# Nanobody variants against Corynebacterium DIP1513

Target, the UPF0102 protein DIP1513: MTATHNHYLAVLGEDFVAQQYANEGYDITARNVSFSVGEIDIIATSPQGEVVFIEVKTRSSSLMDAAEAVTPTKMRKIHRAASKWLQGKPFADIRFDVVAVHVDEYGELDMTRYQGVEHGAC

Starting binder, a 123-residue nanobody (VHH): EVQLLESGGGEVQPGGSLRLSCAASGFNFYLFTMSWYRQAPGKQREWVSTIDPLGSTEYAESVKGRFTISRDNAKNTLYLQMSSLRAEDTAVYYCARAGIGLDGRHPEEIDVWGQGTLVTVKP

Backbone model:
């Protein structure tokens, strides 16, 4: 619909996902990290010390232009941004997750998590 | 069941004020863009104002500066404070919920309508 309308839905989904990861014991290390080469929605550290780069996509049953799947091109940008963020940091195992958030007609949220995504998901 | 129930309508003199309320139930109110619409006799239903989940507001030109939309998410209630009322504001006022993610400024974006509350501005 509009850029403002899409932004609020993205904020909603990202907040929900961050809270779910935190509830599972992840440390939410950074959010909305942006570089010229790409962006990362959430960076979290697992209880085992793994650094997880999370892409969130949010969709609803009422949205006429449903959010697109995370494409290979988008995943490449996420990988480039992750590489930039990791420069100068101690070694850690890394993982890329894609999380699809769905908001239903009652405003109930749920998510589907695709862990360890290399080339695209959803 | 998703429901919207308006109240606060009535008769008022020109220049007067009214506060409309809309009690929402059956859904997570705070996640939805909410709107007020109105329908004058013999006319089509028209958009009045919208407030999104982040608190951003928009108004029809005919009501800017006279009407204020607000929400209380803790009480699941939408409000419309109307002031400097004119005869042309006489209408049935409808509380409206936009489908999730939609901006609510067009009737086709509304997935739940209230039954309406009548506002009459009389000399």
């Amino acid at each position: 619909m509009t850029a403002t309308h899409n932004h609020y839905l993205a904020v909603l989904g990202e907040d929900f996902v961050a809270q779910q990861y935190a509830n599972e014991g992840y440390d939410i290390t950074a959010r909305n990290v942006s570089f010229s080469v790409g962006e990362i929605d959430i960076i979290a550290t697992s209880p085992q010390g793994e650094v997880v780069f999370i892409e969130v996509k949010t969709r609803s049953s009422s949205l006429m232009d449903a959010a697109e799947a995370v494409t290979p091109t988008k995943m490449r940008k996420i990988h480039r941004a992750a590489s930039k963020w990791l420069q100068g940091k101690p070694f850690a195992d890394i993982r890329f997750d894609v999380v699809a958030v769905h908001v239903d007609e009652y405003g109930e949220l749920d998510m589907t998590r695709y862990q360890g995504v290399e080339h695209g998901a959803c | 069941e998703v429901q919207l129930l308006e109240s606060g309508g009535g008769e008022v003199q020109p220049g007067g004020s009214l506060r409309l309320s809309c009690a929402a139930s059956g859904f997570n109110f705070y996640l939805f863009t909410m709107s007020w619409y109105r329908q004058a006799p013999g006319k089509q239903r028209e958009w009045v104002s919208t407030i999104d989940p982040l608190g951003s507001t928009e108004y029809a030109e005919s009501v800017k500066g006279r009407f204020t939309i607000s929400r209380d998410n803790a009480k699941n209630t939408l409000y419309l404070q109307m002031s400097s009322l004119r005869a042309e504001d006489t209408a049935v006022y409808y509380c409206a919920r936009a489908g999730i993610g939609l901006d609510g400024r067009h009737p086709e974006e509304i997935d739940v309508w209230g039954q309406g509350t009548l506002v009459t501005v009389k000399p």

The site on the target includes a helix carrying Tyr8, Val11 and Leu12, a strand and loop spanning Ser60 to Leu63, and a stretch from Val103 to Leu109 that turns at Glu105 and Tyr106. Numbering is sequential along each chain, without an antibody scheme, and every change is made in the binder. All structures and binding outcomes come from prediction, not measurement.

## Step 1: F27H/I100H

The sequence containing F27H/I100H is predicted to bind more loosely than the start. Polar histidines replace hydrophobic side chains in CDR1 and CDR3. Neither design docks reliably, so contacts cannot explain the difference, and the start remains the running best.

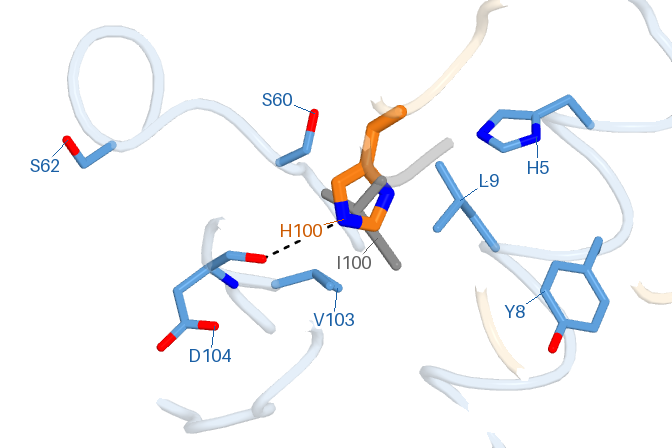
I100H near target Tyr8, Ser60 and Val103, with the old side chain gray, the new one orange and target residues blue. The close-ups each come from a single predicted structure, whose polar contacts are dashed; the description keeps to bonds found in a majority of the models.

## Step 2: L54W/G101S

Here L54W/G101S is examined, and predicted binding is diminished. The pair adds a bulky ring to CDR2 and a small side chain to CDR3. The binder's placement remains uncertain, and the two effects cannot be separated.

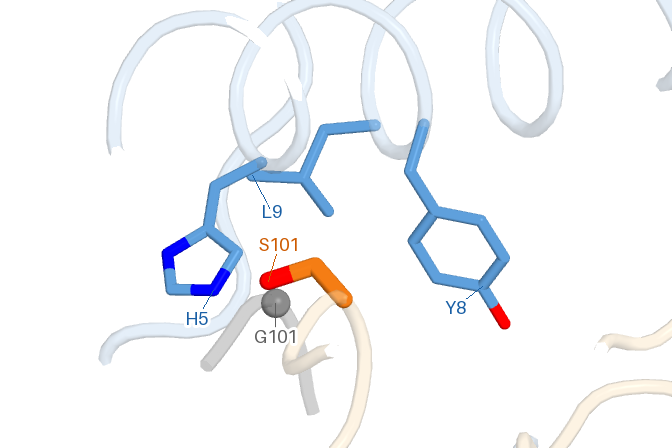
G101S near target His5, Tyr8 and Leu9.

## Step 3: I100P/E109V

Against the running best, I100P/E109V gives stronger predicted binding, and both changes are carried forward. The binder now has a credible pose, in which Pro100 of CDR3 rests against target Ser60 and hydrogen-bonds to it through its own backbone. Binder Val109 makes no consistent contact. Proline may stiffen the loop, and removing the glutamate's charge may help indirectly, but neither is tested alone.

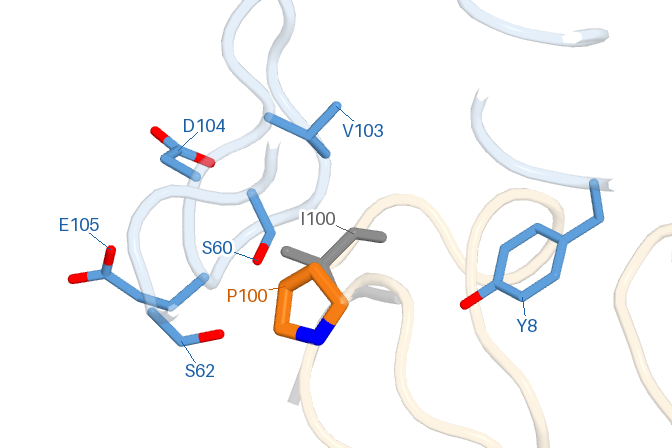
I100P near target Ser60, Ser62 and Val103.

## Step 4: N28T

For predicted binding, N28T is detrimental. Asn28 in CDR1 shares a backbone-to-backbone hydrogen bond with target Tyr106, lies against target Gly107 and bonds to that glycine's backbone. Threonine keeps the first two contacts but redirects the last to the backbone of Tyr106. The longer reach of the amide probably suits this turn better.

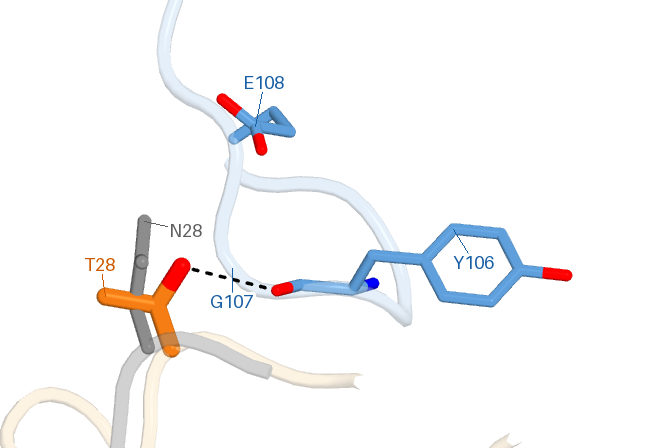
N28T beside target Tyr106, Gly107 and Glu108.

## Step 5: L31M/P53H

Carrying L31M/P53H, the binder is expected to bind far worse than the running best. Leu31 in CDR1 normally touches target Leu12, Gly107 and Leu109, while Pro53 in CDR2 sits on target Tyr8 and Leu12. The variant has no dependable pose. Either the longer methionine or the bulkier, polar histidine could disturb this hydrophobic patch.

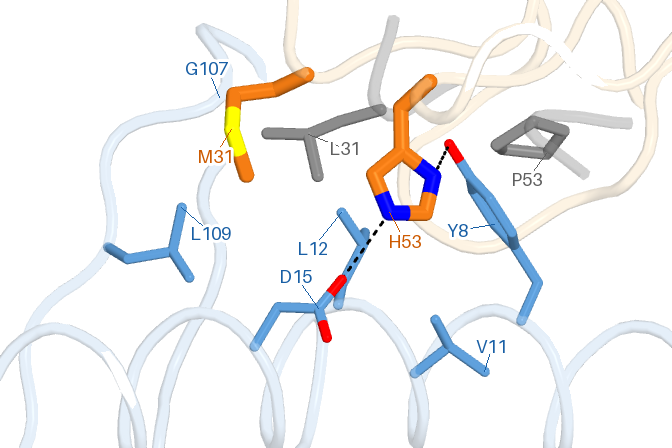
L31M/P53H near target Tyr8, Leu12, Gly107 and Leu109.

## Step 6: P100D

In the P100D variant, modelled binding is far weaker than in the running best. The CDR3 proline that meets target Ser60 is gone, and the binder no longer docks convincingly. Aspartate likely loosens the loop and brings a charge that is costly to bury. Binder Val109 is still present, so it does not secure the pose by itself.

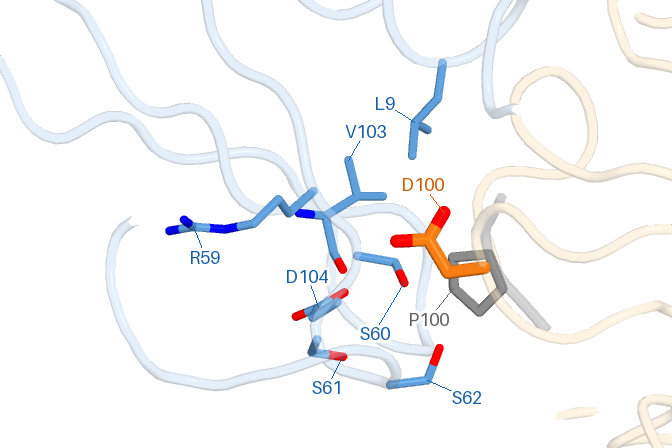
P100D laid onto the earlier design's pose, near target Ser60, Ser62 and Asp104.

## Step 7: L54S

The sequence containing L54S is computed to bind more loosely. Leu54 in CDR2 covers target Tyr8 and Val11, whereas the small, polar serine finds no lasting partner. The pose shifts, separating binder Leu31 from target Leu109 and binder Pro53 from target Leu12, and binder Gly101 loses its backbone hydrogen bond to target Tyr8. The leucine appears to steady the binder on the helix.

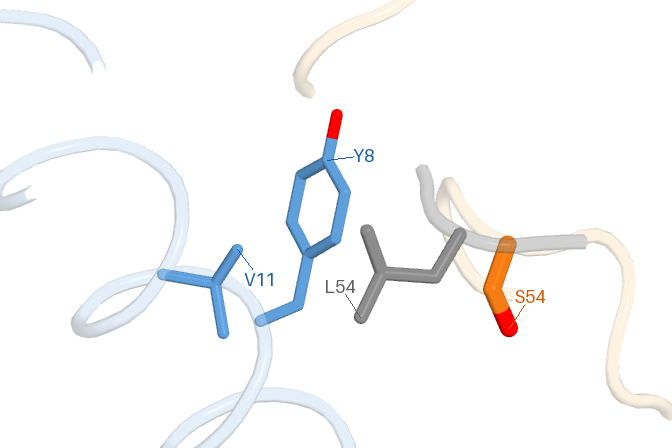
L54S beside target Tyr8 and Val11.

## Step 8: Y30R

Here Y30R is examined, and predicted binding is greatly diminished. Tyr30 in CDR1 has no consistent target contact at this stage, yet arginine leaves the pose unresolved. The contacts do not explain this, though added charge or an altered loop shape might.

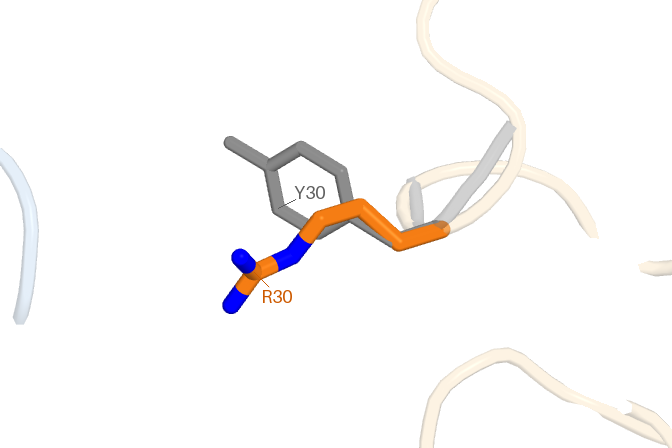
Y30R laid onto the earlier design's pose, with no target residue close enough to draw.

## Step 9: T33S

Compared with the running best, T33S is stronger in prediction, and it is kept. Thr33 in CDR1 only grazes target Tyr8, but serine settles against it. Binder Asp52 now meets the same tyrosine, and the backbone of binder Leu102 hydrogen-bonds to it. Removing one methyl group seems to let all three CDRs close around the ring.

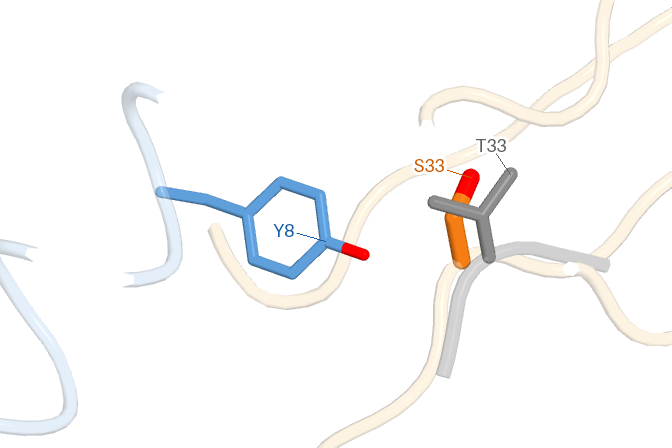
T33S beside target Tyr8.

## Step 10: L102M

For predicted binding, L102M is about neutral, so leucine stays. Leu102 in CDR3 touches target Ser62 and makes a backbone hydrogen bond to target Tyr8. Methionine loses that bond but reaches target His5 and Leu63 as well as Ser62, and binder His106 meets target Thr4. The wider packing may just offset the lost bond.

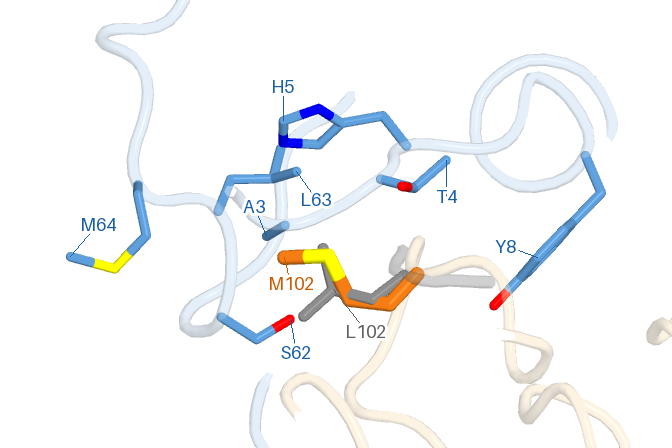
L102M near target His5, Tyr8, Ser62 and Leu63.

## Step 11: L31V

Carrying L31V, the binder is predicted to bind better than the running best, and the change is carried forward. Valine keeps this CDR1 position's contacts with target Leu12 and Gly107 and gives up target Leu109, while binder Tyr30 now reaches Leu12. A shorter hydrophobic side chain plausibly lets the loop sit closer to the helix.

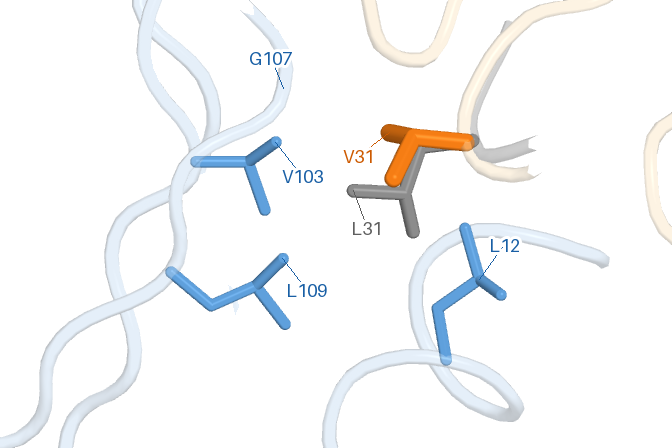
L31V near target Leu12, Gly107 and Leu109.

## Step 12: G101L

In the G101L variant, computed binding is much weaker than in the running best. The backbone hydrogen bond from this CDR3 position moves from target Tyr8 to His5, and the leucine presses on target Leu9, Thr58, Arg59, Ser60 and Val103. Meanwhile binder Tyr30 and Val31 leave target Leu12, and binder Ser33 leaves Tyr8. Despite its new contacts, the side chain seems to wedge CDR1 off the helix.

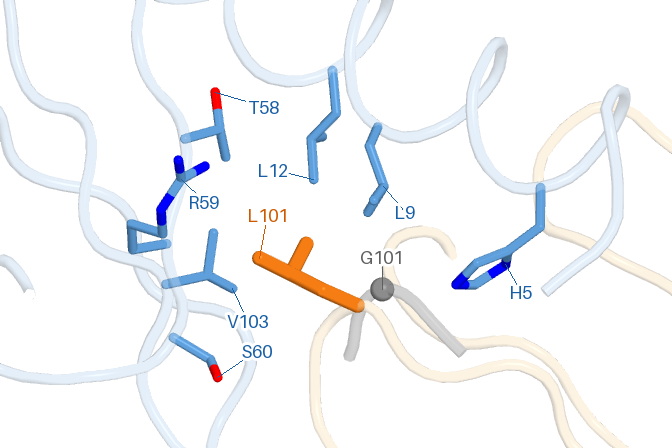
G101L among target His5, Leu9, Ser60 and Val103.

## Step 13: P100L

The sequence containing P100L is predicted to bind more loosely. By now binder Pro100 contacts both target Ser60 and Ser62, with backbone hydrogen bonds to each. Leucine keeps Ser60 but trades Ser62 for target Val103, and the binder moves.

Binder Leu102 gains packing on target Ser60 and Glu105, and binder Ser33 switches from packing on target Tyr8 to hydrogen-bonding with it. However, binder Gly101 and Leu102 both lose their backbone bonds to Tyr8, which suggests that proline supplies a loop shape that hydrophobicity cannot replace.

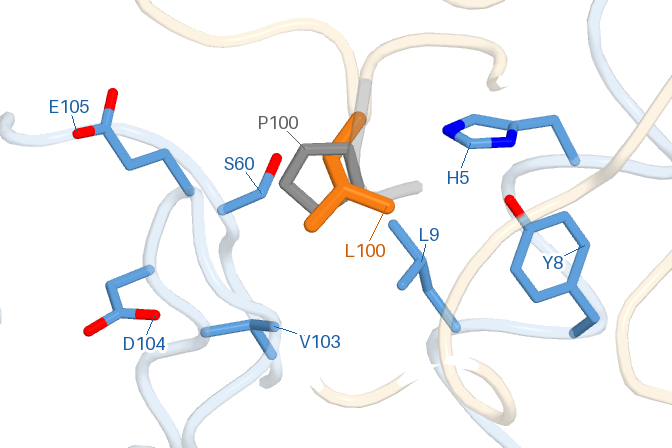
P100L near target Tyr8, Ser60 and Val103.

## Step 14: F32I/L102W

Here F32I/L102W is examined, and modelled binding falls sharply. Phe32 in CDR1 lies against target Tyr106 and Gly107, and isoleucine holds neither. In CDR3, Trp102 retains target Leu63 and the backbone bond to target Tyr8, adds target His5, and hydrogen-bonds to the backbone of target Ser62 instead of packing there.

Binder Pro100 exchanges packing on target Ser60 for Glu105, and binder Tyr30 loses target Leu12. The missing phenyl ring, the bulky tryptophan or both could be responsible.

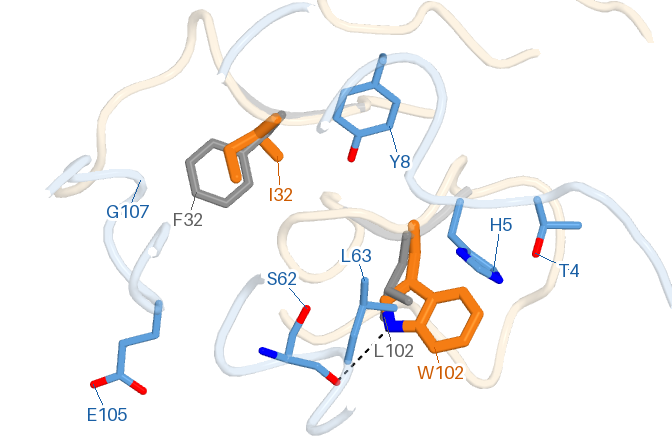
F32I/L102W near target His5, Tyr8, Ser62, Leu63 and Gly107.

## Step 15: P53M

Against the running best, P53M gives far weaker predicted binding. Pro53 in CDR2 spans target Tyr8 and Leu12, but methionine holds only Tyr8. Binder Tyr30 also loses Leu12, and binder Leu54 loses target Val11. A long, flexible chain probably fits the helix less snugly than the compact ring.

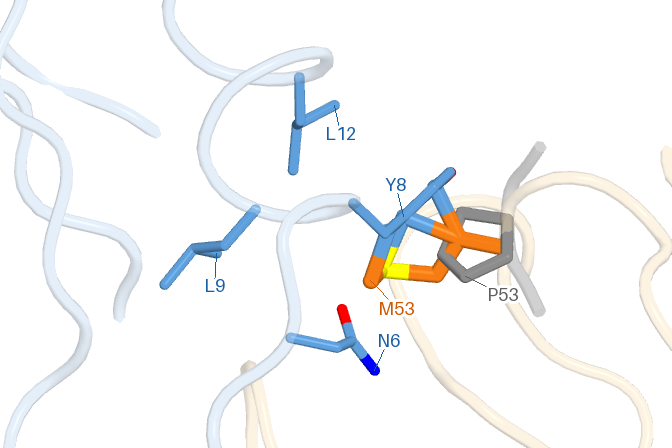
P53M beside target Tyr8, Leu9 and Leu12.

## Step 16: P53I

For predicted binding, P53I is strongly detrimental. Isoleucine preserves the proline's contacts with target Tyr8 and Leu12, and binder Asp52 gains a hydrogen bond to Tyr8. Yet that tyrosine loses packing from binder Ser33 and the backbone bond from binder Gly101, and binder Leu54 again leaves target Val11. Proline's size and fixed backbone appear to position the surrounding contacts.

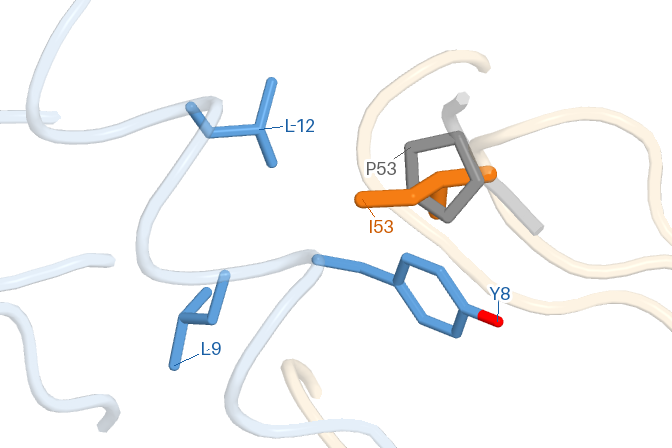
P53I beside target Tyr8, Leu9 and Leu12.

## Step 17: P53L/G101Y

Carrying P53L/G101Y, the binder is expected to bind far worse than the running best. Larger residues replace binder Pro53, which rests on target Tyr8 and Leu12, and binder Gly101, whose backbone bonds to Tyr8. No trustworthy pose results. Crowding at either position would agree with the earlier single changes.

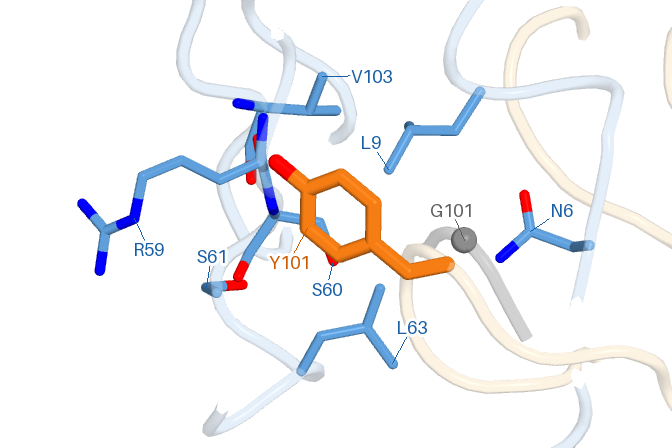
G101Y laid onto the earlier design's pose, near target Leu9, Arg59, Ser60 and Val103.

## The resulting design and what the target wants

The best design overall carries L31V/T33S/I100P/E109V. Its predicted binding is far better than the start's, and its interface is modelled with moderate confidence.

Final sequence: EVQLLESGGGEVQPGGSLRLSCAASGFNFYVFSMSWYRQAPGKQREWVSTIDPLGSTEYAESVKGRFTISRDNAKNTLYLQMSSLRAEDTAVYYCARAGPGLDGRHPEVIDVWGQGTLVTVKP

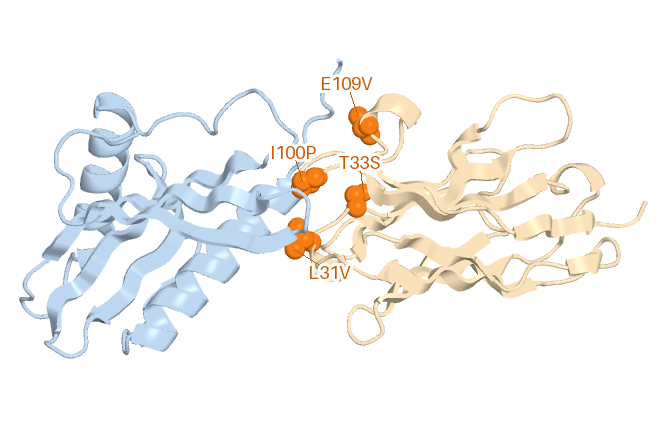
The whole final complex, with the target pale blue, the binder pale orange and the side chains that differ from the start as orange spheres.

The predictions favor a close fit around target Tyr8 and Leu12, built from compact binder residues: Val31, Ser33, Pro53 and Gly101. Hydrophobic Leu54 extends the binder's cover to target Val11, and binder Tyr30 adds contact with Leu12. In CDR3, they favor rigid Pro100 against target Ser60 and Ser62, with the following backbone hydrogen-bonding to Tyr8. Binder position 102 accepts leucine or methionine.

At the target's Glu105 to Gly107 turn, the model uses hydrogen bonds from binder Asn28 and Arg97 and packing from binder Val2, Phe27 and Phe32. Of these, only Asn28 is tested alone, and its amide is preferred over threonine.

In the binder, the predictions disfavor replacing either interface proline, adding bulk at 101, shrinking Leu54 to serine, or placing arginine at 30 or aspartate at 100. New contacts from a larger side chain are not expected to help when they cost the fit against the helix.